The target is a sulfurtransferase from a Magnetococcales bacterium, possibly just one domain of it.

Target sequence: MNAVTAQELKSLINQSGVVLLDVREDEEVQKRPFEGVNLIHIPMQQVPANLKLLEDYKQIVVACVVGGRSAHVCEFLNTQGFDNVSNLIGGITAWEEQ

Starting minibinder: SEYLRRAFARLRERLLRRYRDEEARRVVEEIVDELRRALRELLRAIGLESLSEAQYRAYVRYYVGLAKIAVEEGVARILERRARQ

A model of the two together, with the target as the first chain:
């Protein structure tokens, strides 16, 4: 499973075809939104029903609060044929420190 | 169907051994049943014939993981509430 740091994401996120997949719950996102990034928000439980929304990206970086839930999502997406996914190490917590 | 039932039964059994407190055990039962039902609804909507066996089993494992995470969070809320009282 691929992983990226918050610093690496800062360099990547404005590139064409790169998206941040935020898998946190609605309340978590509202409280601590990612700002200044190309984002799609799909709560973790809803990811398996929405794979079509993820098909056309060059790279998908998956994020949650600290990286645990998003790692589980990355593993699942790999099993579904997505080889272009990476876990954001430290989640929004690490991102906010940049 | 048989894989799904066994996977959730095994998760339920492990969690009930780990969480002995009556309130925590109710959280285990409620969440495991909820996520099992949600997965069955999702698979019905997708249609099982559209999934390989490997894909089907990955869906099951994903929802087992979801249930485990949700139980851990639910139990943490019980403990946090008790600490405030």
């Amino acid at each position: 499973m691929n992983a990226v740091t918050a610093q690496e994401l800062k360099s990547l996120i404005n590139q064409s075809g790169v998206v941040l997949l935020d898998v946190r719950e609605d309340e978590e996102v509202q409280k601590r939104p990612f700002e200044g990034v190309n984002l799609i928000h799909i709560p973790m439980q809803q990811v398996p029903a929405n794979l079509k929304l993820l098909e056309d990206y060059k790279q998908i970086v998956v994020a949650c609060v600290v990286g645990g839930r998003s790692a589980h999502v990355c593993e699942f997406l790999n099993t579904q044929g997505f080889d272009n996914v990476s876990n954001l190490i430290g989640g929004i917590t690490a991102w906010e420190e940049q | 169907s048989e894989y799904l039932r066994r996977a959730f039964a095994r998760l339920r059994e492990r969690l009930l051994r780990r969480y002995r407190d009556e309130e925590a055990r109710r959280v285990v039962e409620e969440i495991v049943d909820e996520l099992r039902r949600a997965l069955r609804e999702l698979l019905r909507a997708i249609g099982l014939e559209s999934l390989s066996e490997a894909q089907y089993r990955a869906y099951v494992r994903y929802y087992v993981g979801l249930a485990k995470i949700a139980v851990e969070e639910g139990v943490a809320r019980i403990l946090e509430r008790r600490a405030r009282q």

All structures and outcomes here are computed rather than measured, so the predicted effects on binding may be mistaken.

## Positions 59 and 63

What happens with histidine in place of Tyr59 and arginine in place of Tyr63, both on the binder's third helix? The variant scores below the starting design. The tyrosines both lie against the target's Pro48 and hydrogen-bond to its backbone, Tyr59 at Pro48 and Tyr63 at Gln45. Histidine keeps only a contact with the target's Phe76, and arginine just grazes Gln45. Either loss could be responsible.

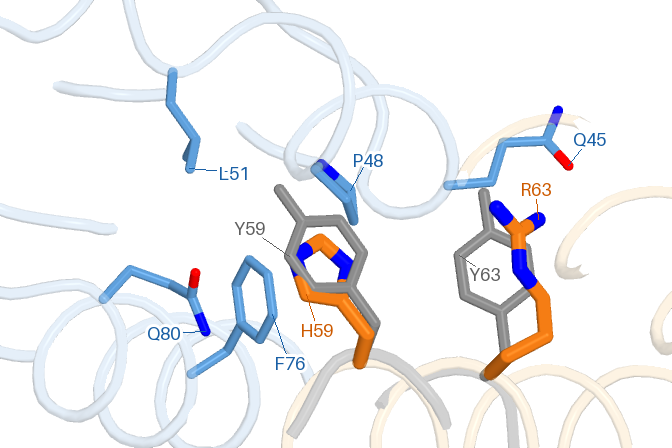
Histidine in place of Tyr59 and arginine in place of Tyr63 near the target's Gln45, Pro48 and Phe76, with old side chains gray, new ones orange and target residues blue. Each close-up shows one of several predicted models, with close polar atoms joined by dashes; the text goes by what most predictions agree on, which may be fewer bonds.

## Position 59

How does glutamine in place of Tyr59 fare alone? It scores below the starting design. Glutamine still meets the target's Phe76 but loses both the contact and the hydrogen bond with Pro48, suggesting that a broad ring spans these residues better than a slim polar chain.

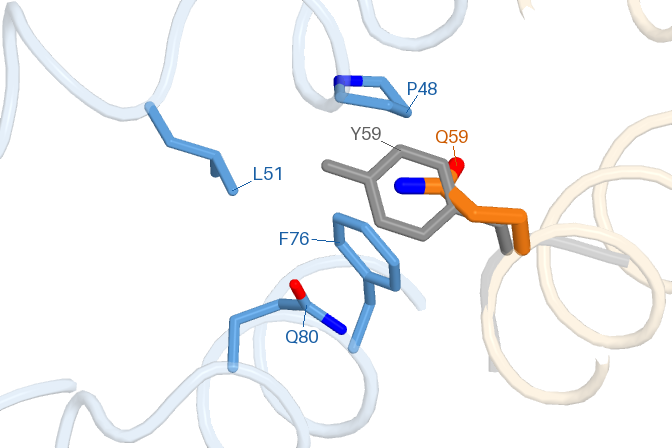
Glutamine in place of Tyr59, beside the target's Pro48 and Phe76.

## Positions 58 and 59

What about arginine in place of Ala58, with alanine in place of Tyr59? This pair also scores below the start. Ala58 sits against the target's Phe76 and Thr79, which arginine only brushes, and Ala59 makes no lasting contact. Both changes loosen the cover over Phe76, so either may contribute.

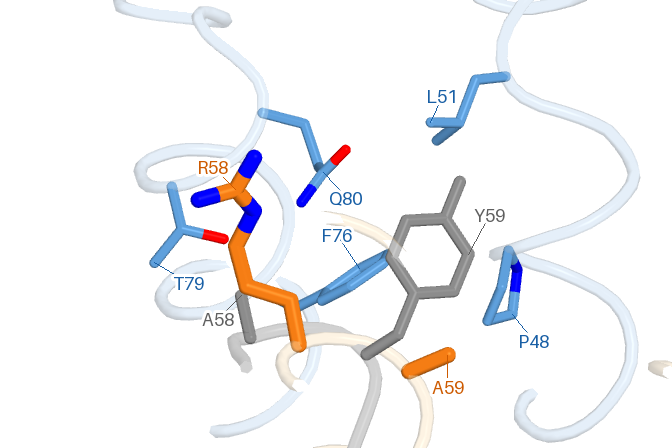
Arginine in place of Ala58 and alanine in place of Tyr59, near the target's Pro48, Phe76 and Thr79.

## Positions 59 and 62

Where does histidine in place of Tyr59 lead when paired with phenylalanine in place of Tyr62? The variant scores about level with the start. Phe62 loses tyrosine's hydrogen bonds but keeps its packing against the target's Met44, Pro48, His72, Val73 and Phe76, so the ring seems to matter more than the hydroxyl. His59 again gives up Pro48, which the binder's Leu42 now touches; the contacts do not explain why that loss is tolerated here.

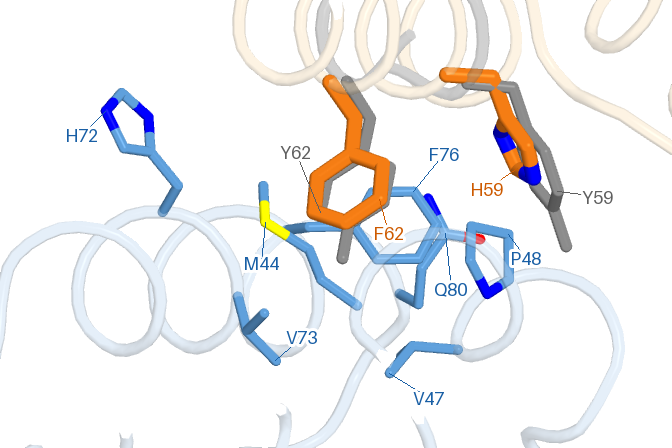
Phenylalanine in place of Tyr62 and histidine in place of Tyr59, among the target's Met44, Pro48, His72 and Phe76.

## Position 35

What does tryptophan in place of Leu35 do on the binder's second helix? It scores much the same as the start. The larger side chain rests on the target's Gln45, which leucine scarcely reaches. However, the binder's Leu66 loses Gln45 and other contacts shift, so gains and losses may cancel.

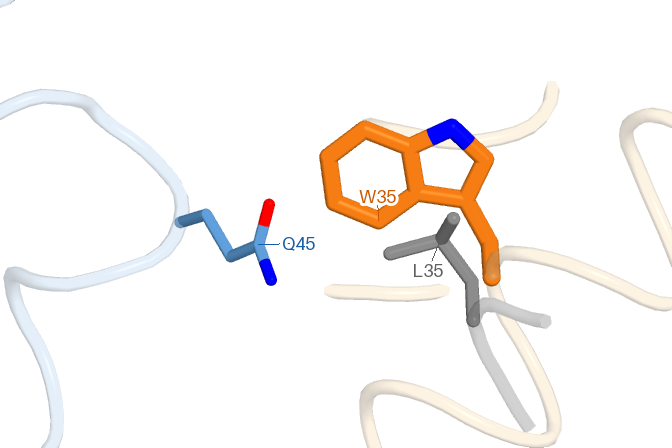
Tryptophan in place of Leu35, beside the target's Gln45.

## Positions 55 and 58

How does the binder respond to tyrosine in place of Gln55 and phenylalanine in place of Ala58? It scores far below the start. Originally Gln55 skims the target's Gln80, and Ala58 fits against Phe76 and Thr79. Two added rings might crowd this area, but the variant cannot be placed reliably on the target, so that remains a guess.

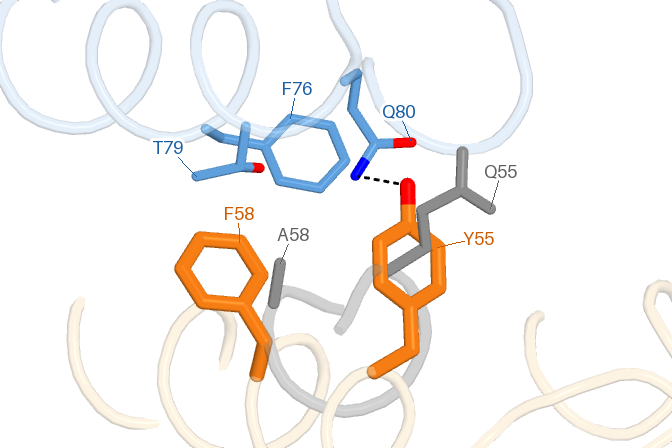
Tyrosine in place of Gln55 and phenylalanine in place of Ala58, near the target's Phe76, Thr79 and Gln80.

## Positions 45 and 74

Does it matter if the binder has glutamate in place of Ala45 and arginine in place of Gly74? The design scores about even with the start. Neither position contacts the target consistently, before or after, so the new charges probably face water.

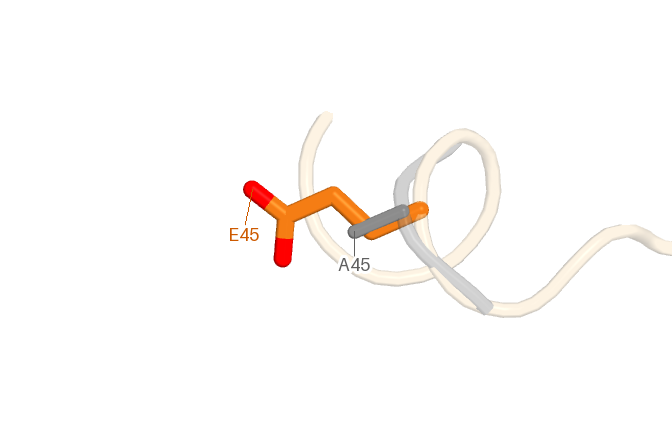
Glutamate in place of the binder's Ala45, with no target residue close enough to draw.

## Positions 42 and 62

What follows from tyrosine in place of Leu42, together with phenylalanine in place of Tyr62? The pair scores far below the start. Tyr42 keeps leucine's contact with the target's Ala49 and adds packing and a hydrogen bond at Pro48. Phe62 retains its packing but loses the bond to the target's Met44 backbone. These contacts do not explain so large a drop. Since Phe62 is tolerated earlier, suspicion falls on Tyr42, though it is not tested alone.

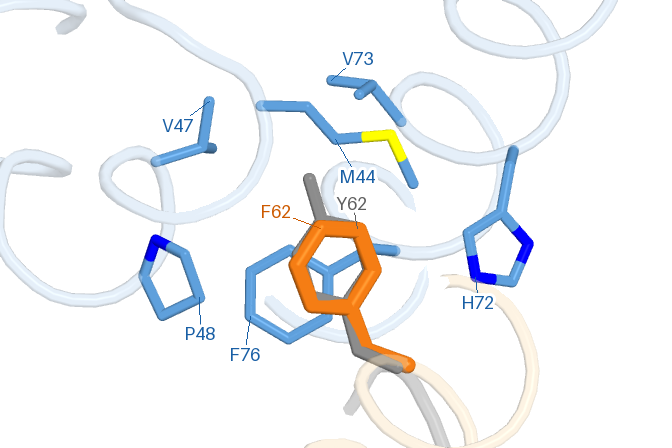
Phenylalanine in place of Tyr62, among the target's Met44, Pro48, His72 and Phe76.

## Positions 55 and 62

What comes of tyrosine in place of Gln55 with histidine in place of Tyr62? This variant scores far below the start, and its position on the target is uncertain. Histidine is smaller and more polar than tyrosine and may suit the largely nonpolar patch around the target's Met44, Val73 and Phe76 poorly. Tyr55 could also be responsible.

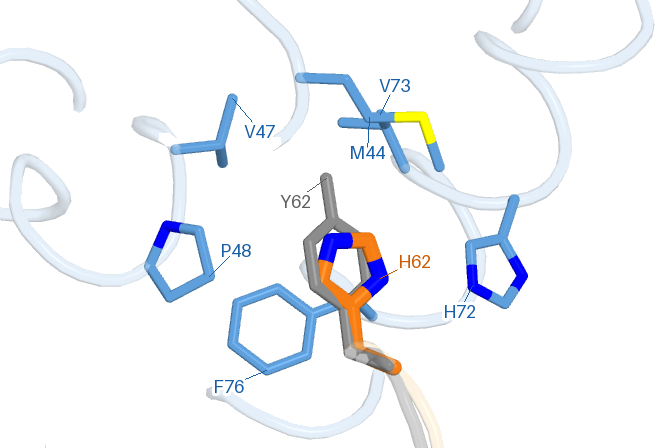
Histidine in place of Tyr62, laid onto the earlier design's pose near the target's Met44, Val73 and Phe76.

## Positions 55 and 62 again

And with tyrosine in place of Gln55, but methionine in place of Tyr62? Again the design scores far below the start, with no dependable pose. Methionine is nonpolar but lacks tyrosine's flat ring. Still, all the variants carrying Tyr55 fall sharply, so the cost cannot be pinned on Met62.

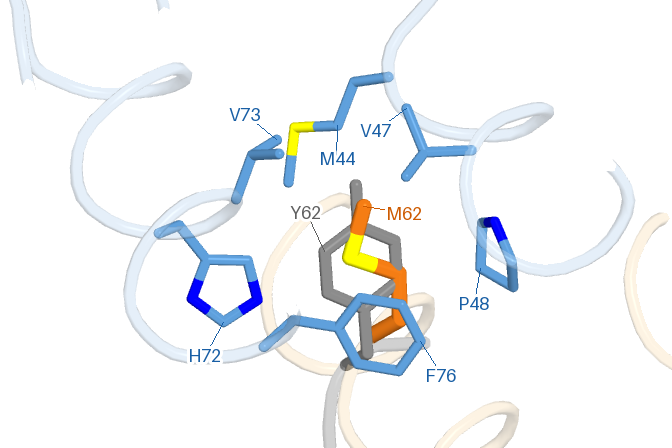
Methionine in place of Tyr62, near the target's Met44, His72 and Phe76.

## Positions 27 and 66

What is the effect of alanine in place of Val27 and alanine in place of Leu66? The variant scores above the start and becomes the best design so far, carrying both changes forward. Position 27 makes no regular target contact either way. On the third helix, Ala66 keeps leucine's contact with the target's Met44, gives up Gln45 and gains a backbone hydrogen bond to His72. The binder's Leu35 now reaches Gln45, and its Glu73 meets the target's Arg69. The smaller residue at 66 may let the helices settle closer, although neither change is isolated.

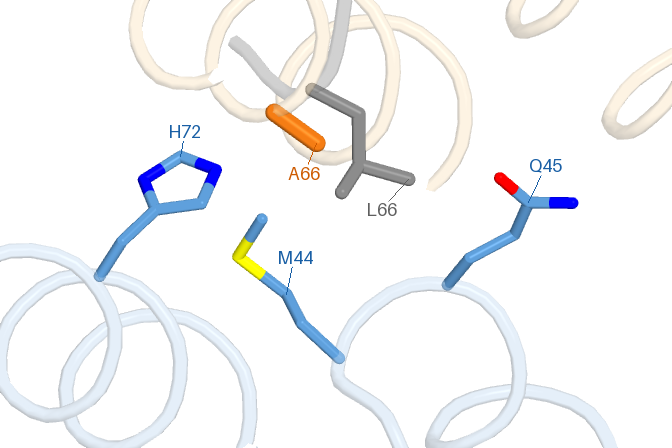
Alanine in place of Leu66, near the target's Met44, Gln45 and His72.

## Position 35 again

How does tryptophan in place of Leu35 fare in this new setting? It scores above the best design so far and is kept. Leucine touches only the target's Gln45, whereas tryptophan covers Met44 as well. The same change makes little difference while Leu66 is present, so trimming that residue plausibly leaves room for the large ring. A change's value can depend on its neighbours.

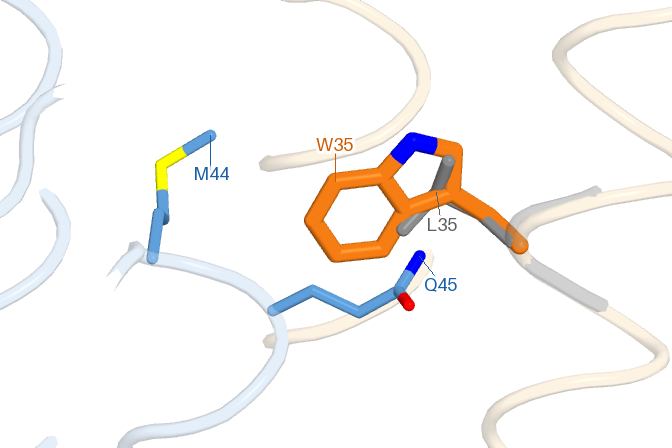
Tryptophan in place of Leu35, beside the target's Met44 and Gln45.

## Position 34

What does lysine in place of Glu34 do, next door on the second helix? It scores on a par with the best design so far and is not kept. Both side chains only graze the target's uncharged Gln45, which may be why reversing the charge matters little.

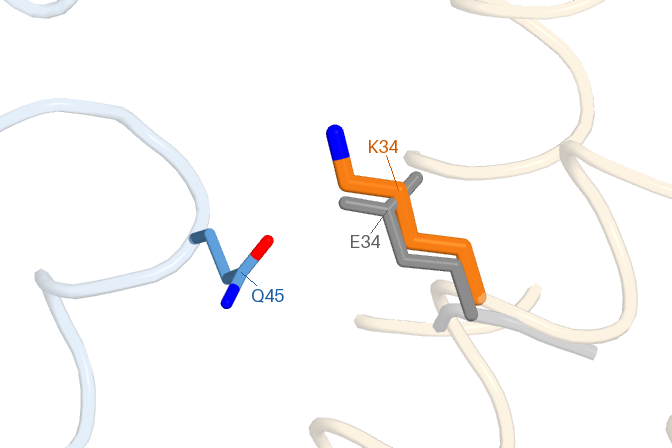
Lysine in place of Glu34, near the target's Gln45.

## Positions 59 and 66

What about asparagine in place of Tyr59 and tryptophan in place of Ala66? Together they score far below the best design so far. Asn59 keeps the target's Phe76 but loses Pro48. Trp66 touches the target's Met44, Arg69 and His72, yet the backbone bond to His72 disappears, and the binder's Ala38, Tyr63 and Ile69 each lose a contact. Bulk at 66 may wedge the surfaces apart, though Asn59 could share the cost.

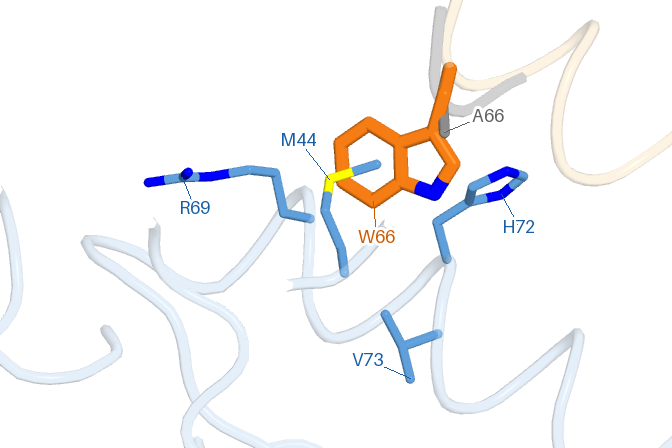
Tryptophan in place of Ala66, near the target's Met44, Arg69 and His72.

## Positions 24 and 33

Do methionine in place of Ala24 and glycine in place of Asp33 make a difference? The variant scores roughly level with the best design so far, which stays. These second-helix positions hold no lasting contact with the target in either version, consistent with the small effect.

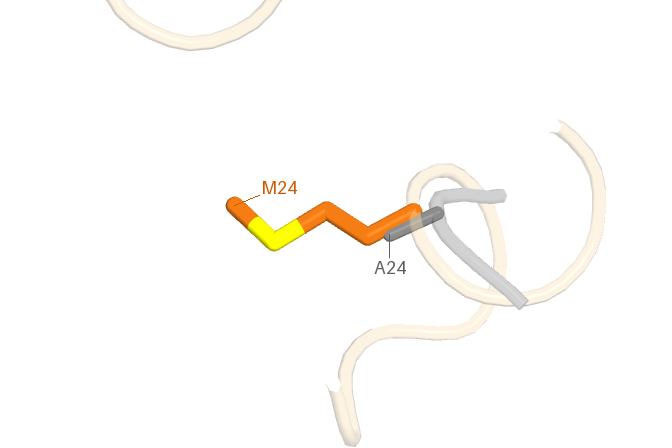
Methionine in place of Ala24, with no target residue close enough to draw.

## Position 65

What does a single methyl group do, with alanine in place of Gly65? It scores far below the best design so far. Glycine hardly touches the target's His72, while alanine presses against it. The binder's Tyr62 loses its backbone hydrogen bond to His72, Trp35 loses the target's Met44, and Ala38 loses Gln45. Despite new contacts elsewhere, the methyl seems to push the third helix out of its close fit.

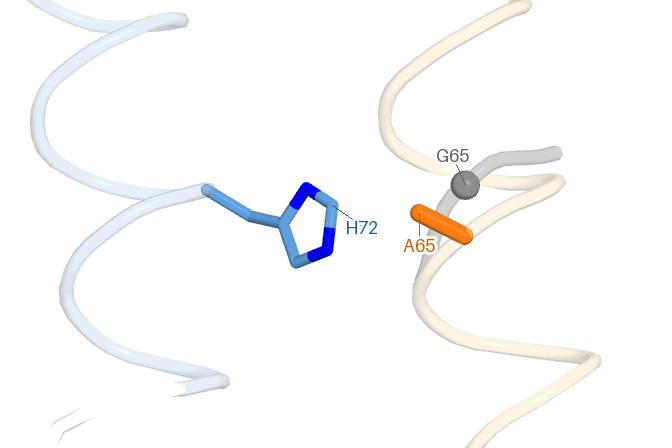
Alanine in place of Gly65, beside the target's His72.

## Position 62

How does histidine in place of Tyr62 fare by itself? It scores far below the best design so far, and no trustworthy pose emerges. Tyr62 spans the target's Met44, Pro48, His72, Val73 and Phe76. Given that phenylalanine can be tolerated here, this patch probably needs a larger, less polar ring than histidine's.

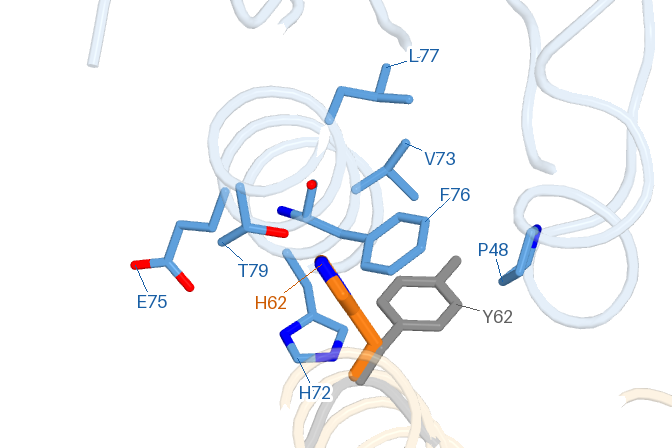
Histidine in place of Tyr62, laid onto the earlier design's pose near the target's Pro48, His72 and Phe76.

## What the target wants

The best design overall has alanine in place of Val27, tryptophan in place of Leu35 and alanine in place of Leu66. It scores far above the start, with a confidently predicted interface.

Final sequence: SEYLRRAFARLRERLLRRYRDEEARRAVEEIVDEWRRALRELLRAIGLESLSEAQYRAYVRYYVGAAKIAVEEGVARILERRARQ

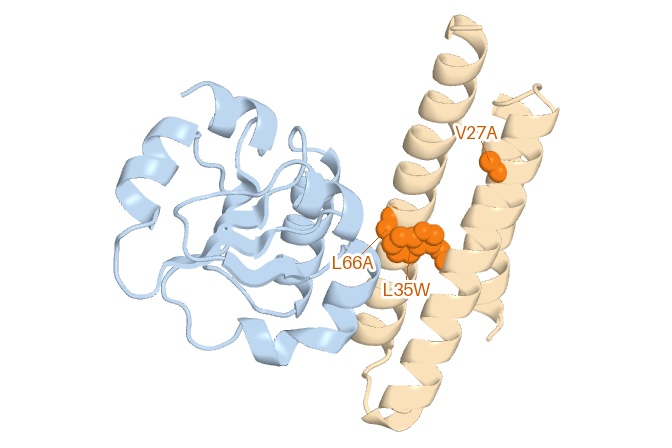
The final complex, with the target pale blue, the binder pale orange and the side chains that differ from the start as orange spheres.

The predictions favor an aromatic core on the binder's third helix. Tyr62 fills the patch between the target's Met44 and Phe76, Tyr59 bridges Pro48 and Phe76, and Tyr63 lies on Pro48 while hydrogen-bonding to the Gln45 backbone. Beside this core they favor small residues, glycine at 65 and alanine at 66, close to the target's His72. With Ala66 present, tryptophan at 35 is preferred for covering Met44 and Gln45.

Around the edge, the binder's Ala38 meets the target's Gln45, and its Leu42 meets Ala49. Its Ile69 rests on the target's Arg69 and His72, and its Glu73 forms a salt bridge with that arginine.

The predictions argue against histidine at 62, glutamine at 59 and even a methyl at 65. Large rings at 42, 55, 58 and 66 also look unfavorable, though they appear only in paired changes. Changes at the rim or away from the interface have little effect on predicted binding.